# Side-chain changes in a minibinder against a Ruminococcus DUF6075 family protein

Target sequence: MNTIFRNSQHFDRCRKTLKQMRSSDCYHTAIAYLFTLDDVCYQHFADLFDLESDAILGENALSLSWQTDTSRKTTRLAFNLWNSFEDGIYSSVDAIFNCEYAPFFWEAIKLRFPEYTKGE

Starting binder sequence: MTVKEKTIAKADEFIERIRKGAKLDESFAFEIWLSIRRFLQDEPGKPAENARDLLALMADGKIGFEETLQRVKEAVSA

Structure prediction before any mutation:
Amino acid sequence: MNTIFRNSQHFDRCRKTLKQMRSSDCYHTAIAYLFTLDDVCYQHFADLFDLESDAILGENALSLSWQTDTSRKTTRLAFNLWNSFEDGIYSSVDAIFNCEYAPFFWEAIKLRFPEYTKGE
Amino acid sequence: MTVKEKTIAKADEFIERIRKGAKLDESFAFEIWLSIRRFLQDEPGKPAENARDLLALMADGKIGFEETLQRVKEAVSA
Repeated sequence: MNTIFRNSQHFDRCRKTLKQMRSSDCYHTAIAYLFTLDDVCYQHFADLFDLESDAILGENALSLSWQTDTSRKTTRLAFNLWNSFEDGIYSSVDAIFNCEYAPFFWEAIKLRFPEYTKGE
Repeated sequence: MTVKEKTIAKADEFIERIRKGAKLDESFAFEIWLSIRRFLQDEPGKPAENARDLLALMADGKIGFEETLQRVKEAVSA
């Protein structure tokens, strides 16, 4: 599988975040990839995912003051890929993928479901 | 297969791809790092630790891909 990164900073942060996580399986890889995609989620990673308990920090994260329209879409996708979390219609494909980061959102889905990735 | 055997087999697959002209970019580095790390992440002992350190050096650009893969095979075989 040929993983596309937004830039070298995204690659470095994703790898370093995965090193800190309990596992490097497809669930953790999707979290690490999405929450290191840009500065907003990365700088607030501790509000989104708790390394000690190995869990997302729930729907309260979406109302935090640092969230932007783009970071909320990123967070909704990451939470959904982790445990099927839904923020109603805002977790739909139409709601999430109307976003400049959509190419990387596609990449995260491929990382989460590697068994369904055709030779790409 | 054992962790050692899985690691060696995967490293050989990547070496073959390199020799067939794979593009040596960050995407390929991540594929190598992640695929082999998944076998080694919970493996105790110095051989696995050394292999994980080699992969980190490769990902940091400090050693080349084929050199890393050969040294990972050597490390897990110790």

The target is a DUF6075 family protein from Ruminococcus, and the binder is a 78-residue minibinder. The site comprises the target's N-terminal loop, a helix bearing Phe11, Arg15, Leu18 and Lys19, and the following loop around Ser24. Binder helix 2 runs along this surface, while helix 3 meets target Arg15.

All structures and effects on binding are computed, with none measured experimentally. Each mutant makes one change to the template, the best design up to that point.

1. E31R ranks worse than the starting design. Binder Glu31, in helix 2, hydrogen bonds to the backbone of target Met1, whereas the arginine mutant cannot be placed on the target with confidence. A positive charge may be unwelcome near the target's amino terminus.

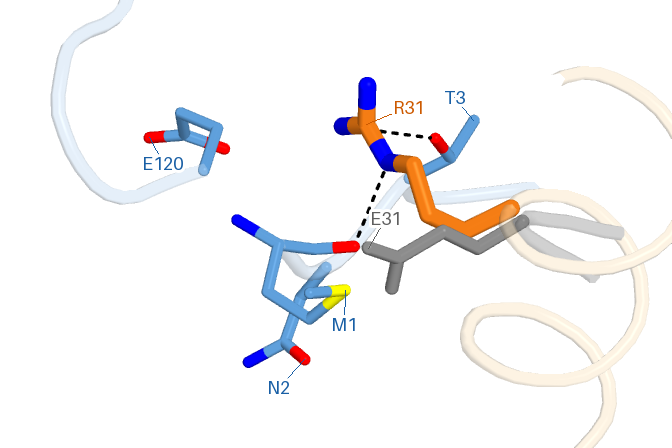
E31R beside target Met1, Asn2, Thr3 and Glu120, with the old side chain in gray, the new one in orange and target residues in blue. In every panel, a dashed line is a polar contact in that particular model; the description keeps to bonds found in a majority of the models.

2. E26M is predicted to bind far better, and this mutant becomes the template. Binder Glu26, in helix 2, lies against target Ser8 and Phe11 and hydrogen bonds to the serine. Methionine gives up the bond but keeps the packing, while binder Ser27 and Phe30 gain packing against target Asn2 and Arg15, respectively. A flexible nonpolar chain probably suits the phenylalanine ring better than a carboxylate does.

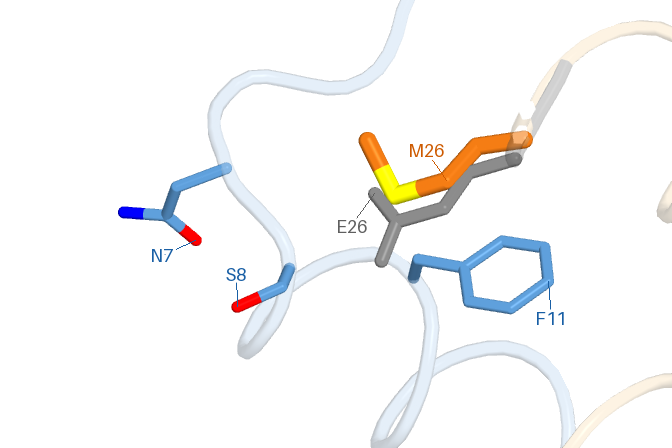
E26M with target Asn7, Ser8 and Phe11.

3. Q41D ranks far worse. In the template, binder Gln41 reaches from helix 2 into the target loop, touching Ser23 and hydrogen bonding to the backbones of Met21, Arg22 and Ser24 and to the Ser24 side chain. Aspartate keeps only the bonds to Ser24, and binder Arg37 loses its target contacts as well. The shorter side chain, which lacks an amide donor, appears unable to span this loop.

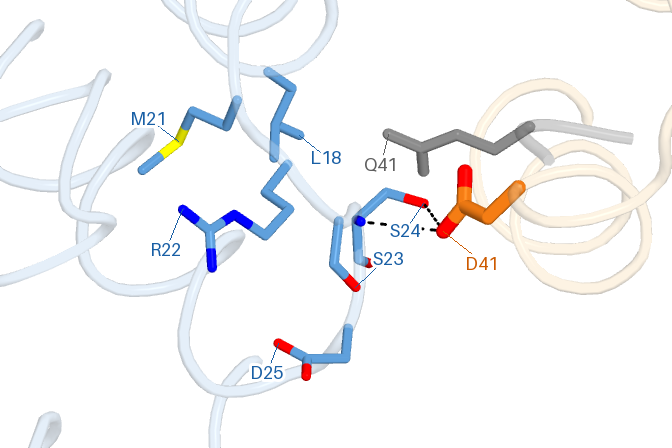
Q41D with target Leu18 and Met21 through Asp25.

4. A29I is predicted to diminish binding. Binder Ala29, in helix 2, only grazes target Phe11, and isoleucine makes fuller contact. Binder Met26 also gains target Phe5 and Asn7, but Ala59 and Asp60 of binder helix 3 lose their packing and salt bridge with target Arg15. The added bulk may shift the binder enough to disengage that helix.

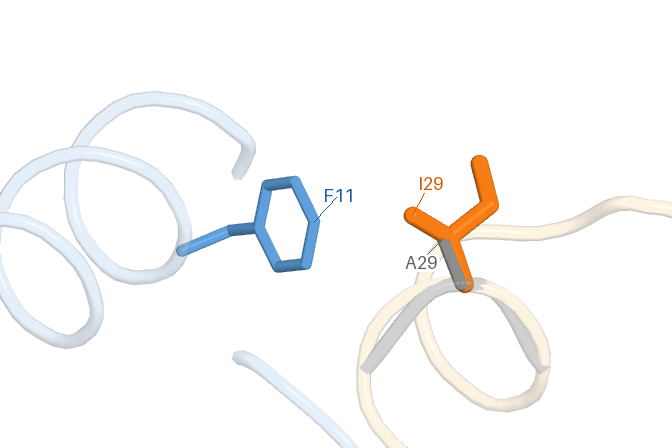
A29I beside target Phe11.

5. A29M, at the same position, ranks far worse. Methionine also rests against target Phe11, while binder Phe30 loses contact with target Arg15. Since neither a branched nor a flexible replacement helps, space here is probably limited, and alanine stays.

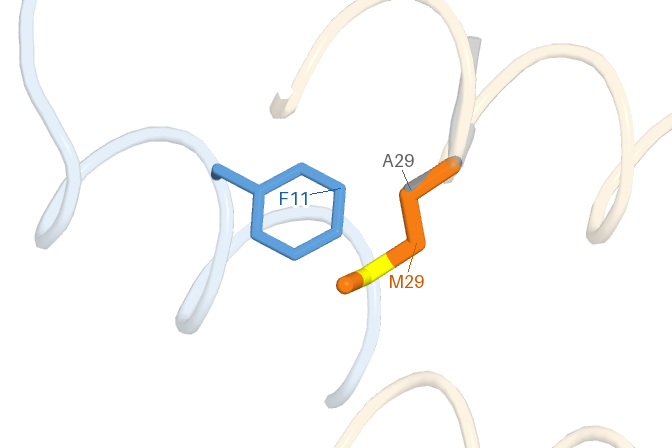
A29M beside target Phe11.

6. D42E is predicted to bind far worse. Binder Asp42 sits in the loop after helix 2 and makes only marginal contact with target Arg22. Glutamate preserves the charge, yet the mutant has no reliable modelled position on the target. The contacts do not explain so large an effect.

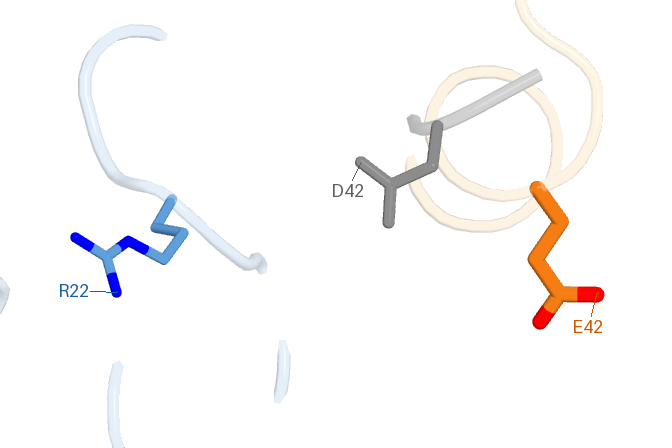
D42E near target Arg22, with the mutant laid onto the template's pose.

7. M26R ranks worse than the template. Arginine retains the methionine's contacts with target Ser8 and Phe11 and also reaches target Phe5. As with the original glutamate, a charged group is probably a poorer partner for this aromatic patch, despite the wider contact.

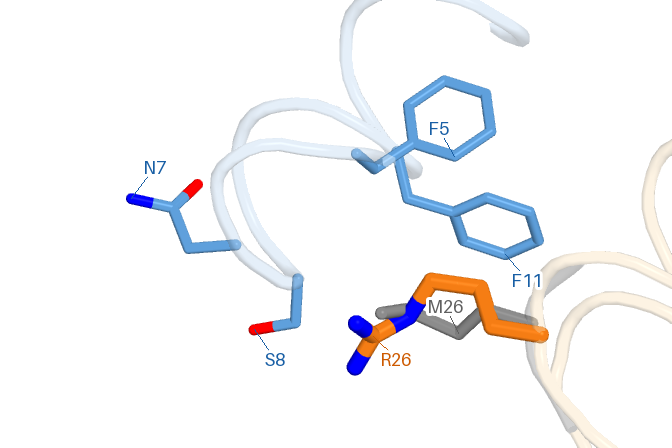
M26R with target Phe5, Asn7, Ser8 and Phe11.

8. With M26L, predicted binding is worse. Leucine touches the same target residues as methionine, Ser8 and Phe11. Nearby, binder Ala29 gains target Phe11, and binder Phe30 trades target Arg15 for Thr29. Nonpolar character alone seems insufficient, and the unbranched methionine may simply fit better.

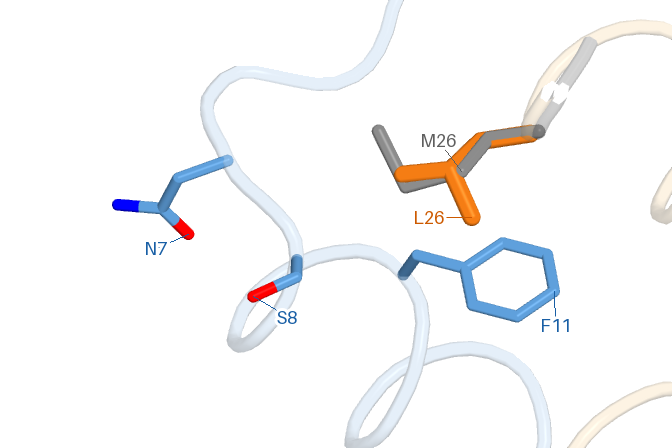
M26L with target Asn7, Ser8 and Phe11.

9. W33R is predicted to diminish binding sharply. Binder Trp33, in helix 2, lies across target Arg15, Leu18 and Lys19, and no confident complex is obtained with arginine in its place. The change removes a broad ring and brings a positive charge toward two basic target residues, either of which could be costly.

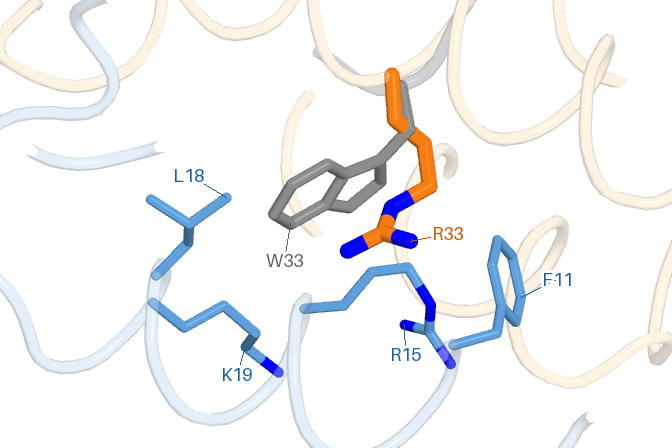
W33R laid onto the template's pose, with target Phe11, Arg15, Leu18 and Lys19.

10. R38K ranks far worse. Binder Arg38, in helix 2, rests against target Ser24 and Asp25 and hydrogen bonds to the Ser24 backbone and to Thr29. The placement of the lysine mutant is uncertain. Because the charge is unchanged, the reach and multiple hydrogen bond donors of arginine are likely what matter.

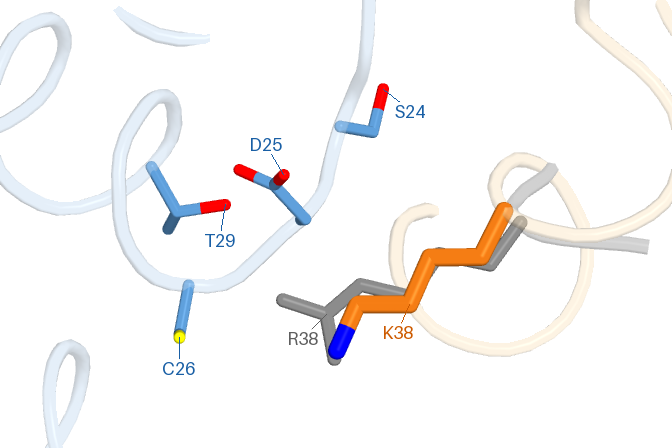
R38K with target Ser24, Asp25, Cys26 and Thr29.

11. The R37K mutant is predicted to bind far worse. Binder Arg37, in helix 2, lies along target Lys19 and hydrogen bonds to target Ser24. Lysine keeps the first contact and loses the second, which suggests that giving up Ser24 with nothing in return is costly.

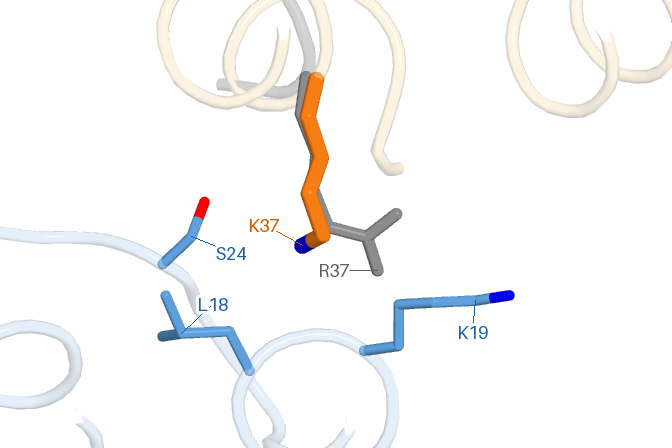
R37K with target Leu18, Lys19 and Ser24.

12. W33F ranks far worse. Phenylalanine keeps the position aromatic, but the mutant yields no dependable model of the complex. Taken with W33R, this suggests that the surface formed by target Arg15, Leu18 and Lys19 needs the larger ring system of tryptophan.

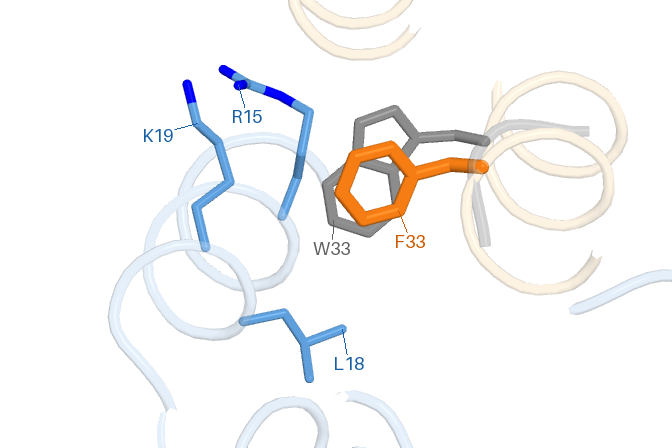
W33F with target Arg15, Leu18 and Lys19.

13. R37F is predicted to boost binding greatly and joins E26M in the template. Phenylalanine maintains contact with target Lys19 and replaces the hydrogen bond to target Ser24 with packing. Binder Met26 and Ala29 gain target Asn7 and Phe11, while binder Phe30, Trp33 and Gln41 lose target Arg15, Lys19 and Arg22, respectively. Unlike lysine, the ring touches both Lys19 and Ser24 of the target, and it probably also helps by removing a positive charge beside Lys19.

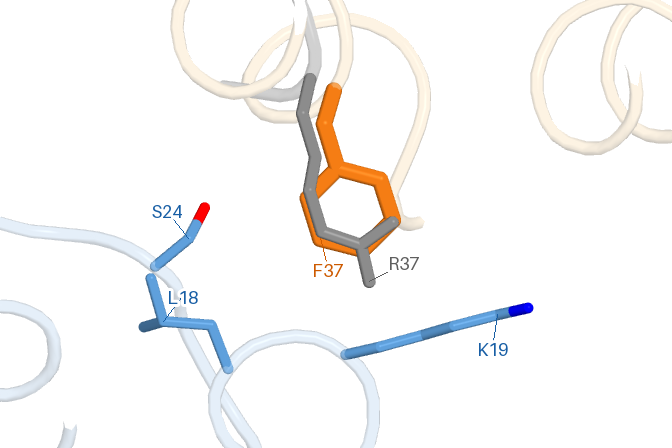
R37F with target Leu18, Lys19 and Ser24.

14. D60E ranks about the same as the template and is not carried forward. Binder Asp60, in helix 3, forms a salt bridge with target Arg15 but sits near the like charge of target Asp12. Glutamate keeps the bridge and avoids that close approach, so the repulsion appears to cost little.

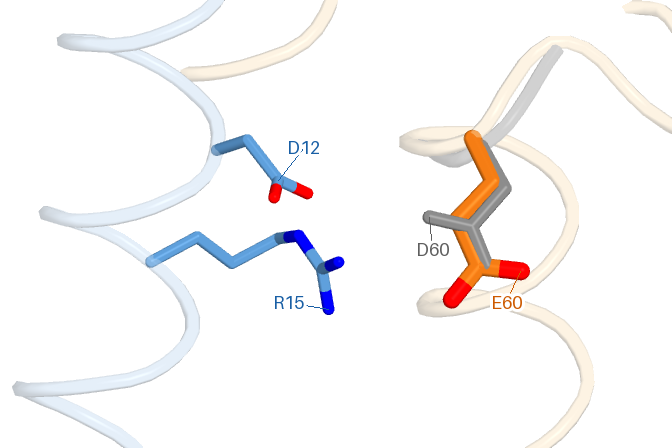
D60E with target Asp12 and Arg15.

15. F30Y is predicted to bind far worse. Binder Phe30, in helix 2, occupies a largely nonpolar pocket lined by target Thr3, Phe5, Phe11, Cys14 and Leu18. With tyrosine, the binder cannot be positioned reliably. The pocket probably lacks either the room or a hydrogen bond partner for the added hydroxyl.

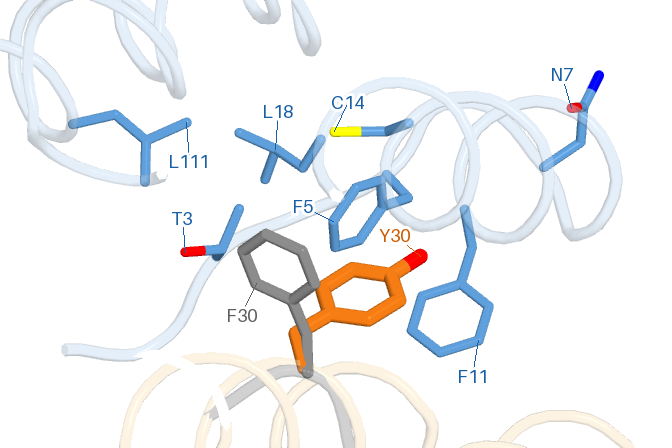
F30Y laid onto the template's pose, among target residues including Thr3, Phe5, Phe11, Cys14 and Leu18.

16. A29I, now made on the E26M/R37F template, ranks far worse. Binder Ala29 already contacts target Phe11 in this background, and isoleucine adds no new partner. The contacts alone do not account for the drop, though it agrees with the earlier signs that this position favors a small residue.

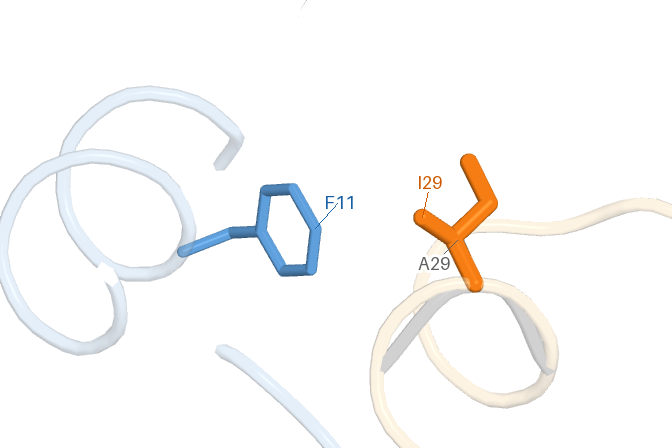
A29I beside target Phe11.

17. E31K is predicted to diminish binding greatly. Binder Glu31 scarcely reaches target Met1 in this template, whereas lysine hydrogen bonds to its backbone, and binder Trp33 regains target Lys19. These gains do not explain the result. Both basic replacements rank below glutamate, which suggests a preference based on charge.

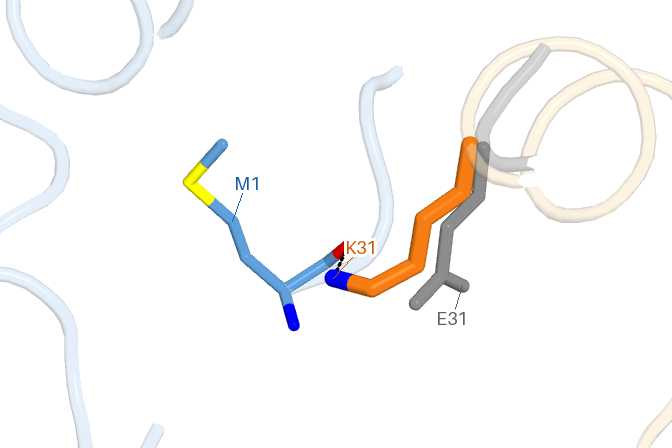
E31K beside target Met1.

18. S27Q ranks far worse. Binder Ser27, in helix 2, hydrogen bonds to target Asn2 and to the backbone of target Thr3. Glutamine touches both residues but makes neither bond. Binder Ala29 also loses target Phe11, although binder Trp33 recovers target Lys19. The target's N-terminal loop seems to lie at a distance suited to a short hydroxyl side chain.

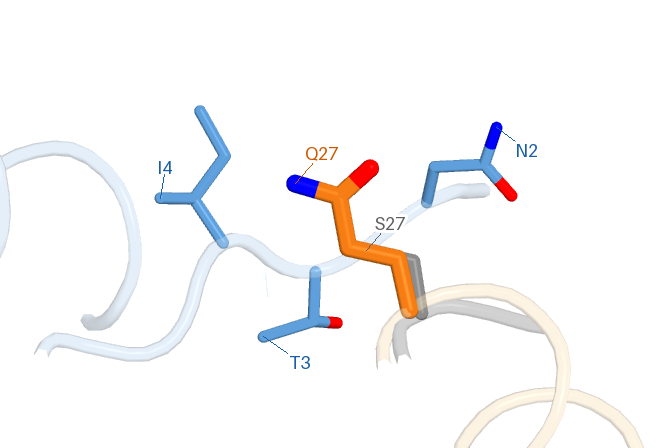
S27Q with target Asn2, Thr3 and Ile4.

19. A56D is predicted to bind better, and the change is kept. Binder Ala56, in helix 3, only brushes target Arg15. Aspartate forms salt bridges with both Arg15 and Lys19 of the target and rests against the lysine, which also regains contact with binder Trp33. Pairing one carboxylate with two basic side chains is the likely source of the gain.

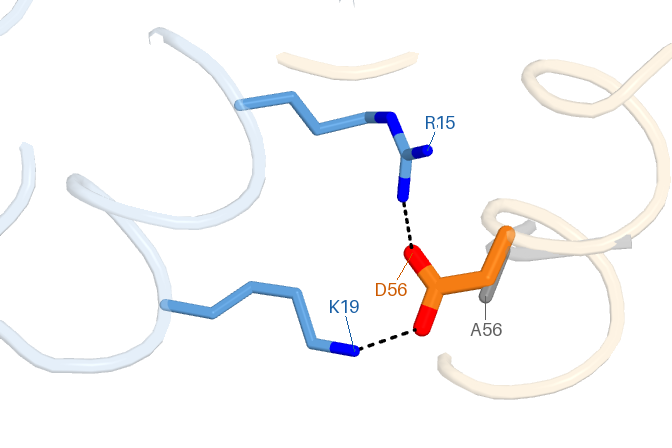
A56D with target Arg15 and Lys19.

The best design of the series is E26M/R37F/A56D. It ranks far better than the starting design, and its interface is predicted with confidence.

Final binder sequence: MTVKEKTIAKADEFIERIRKGAKLDMSFAFEIWLSIFRFLQDEPGKPAENARDLLDLMADGKIGFEETLQRVKEAVSA

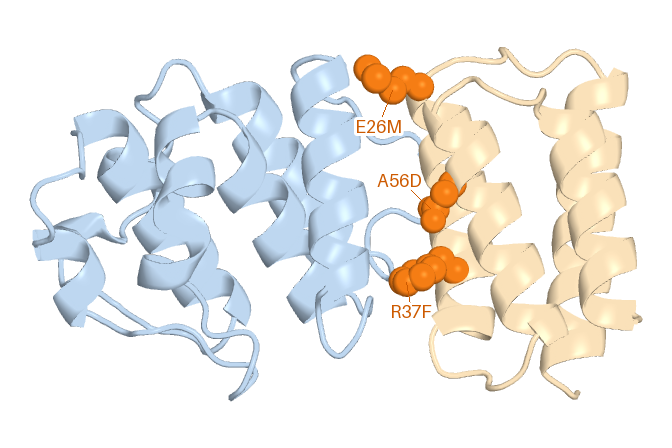
The final complex, with the target in pale blue, the binder in pale orange and the side chains of E26M/R37F/A56D as orange spheres.

Against this target, the predictions favor a nonpolar ridge along binder helix 2. It consists of a flexible Met26 against target Phe11, Phe30 in the pocket beside it, a broad Trp33 over target Arg15, Leu18 and Lys19, and Phe37 between target Lys19 and Ser24. Polar residues of well-matched length flank the ridge: binder Ser27 bonds to the target's N-terminal loop, and binder Arg38 and Gln41 bond to the loop around target Ser24. On helix 3, the predictions favor acidic side chains, with binder Asp56 pairing with target Arg15 and Lys19, and either aspartate or glutamate at binder position 60 pairing with the same arginine.

In the binder, the predictions disfavor bulk at position 29, charge at 26, basic residues at 31, 33 and 37, and a hydroxyl on the ring at 30. They also warn against assuming that similar residues are interchangeable, since M26L ranks worse and W33F, R38K and D42E each rank far worse.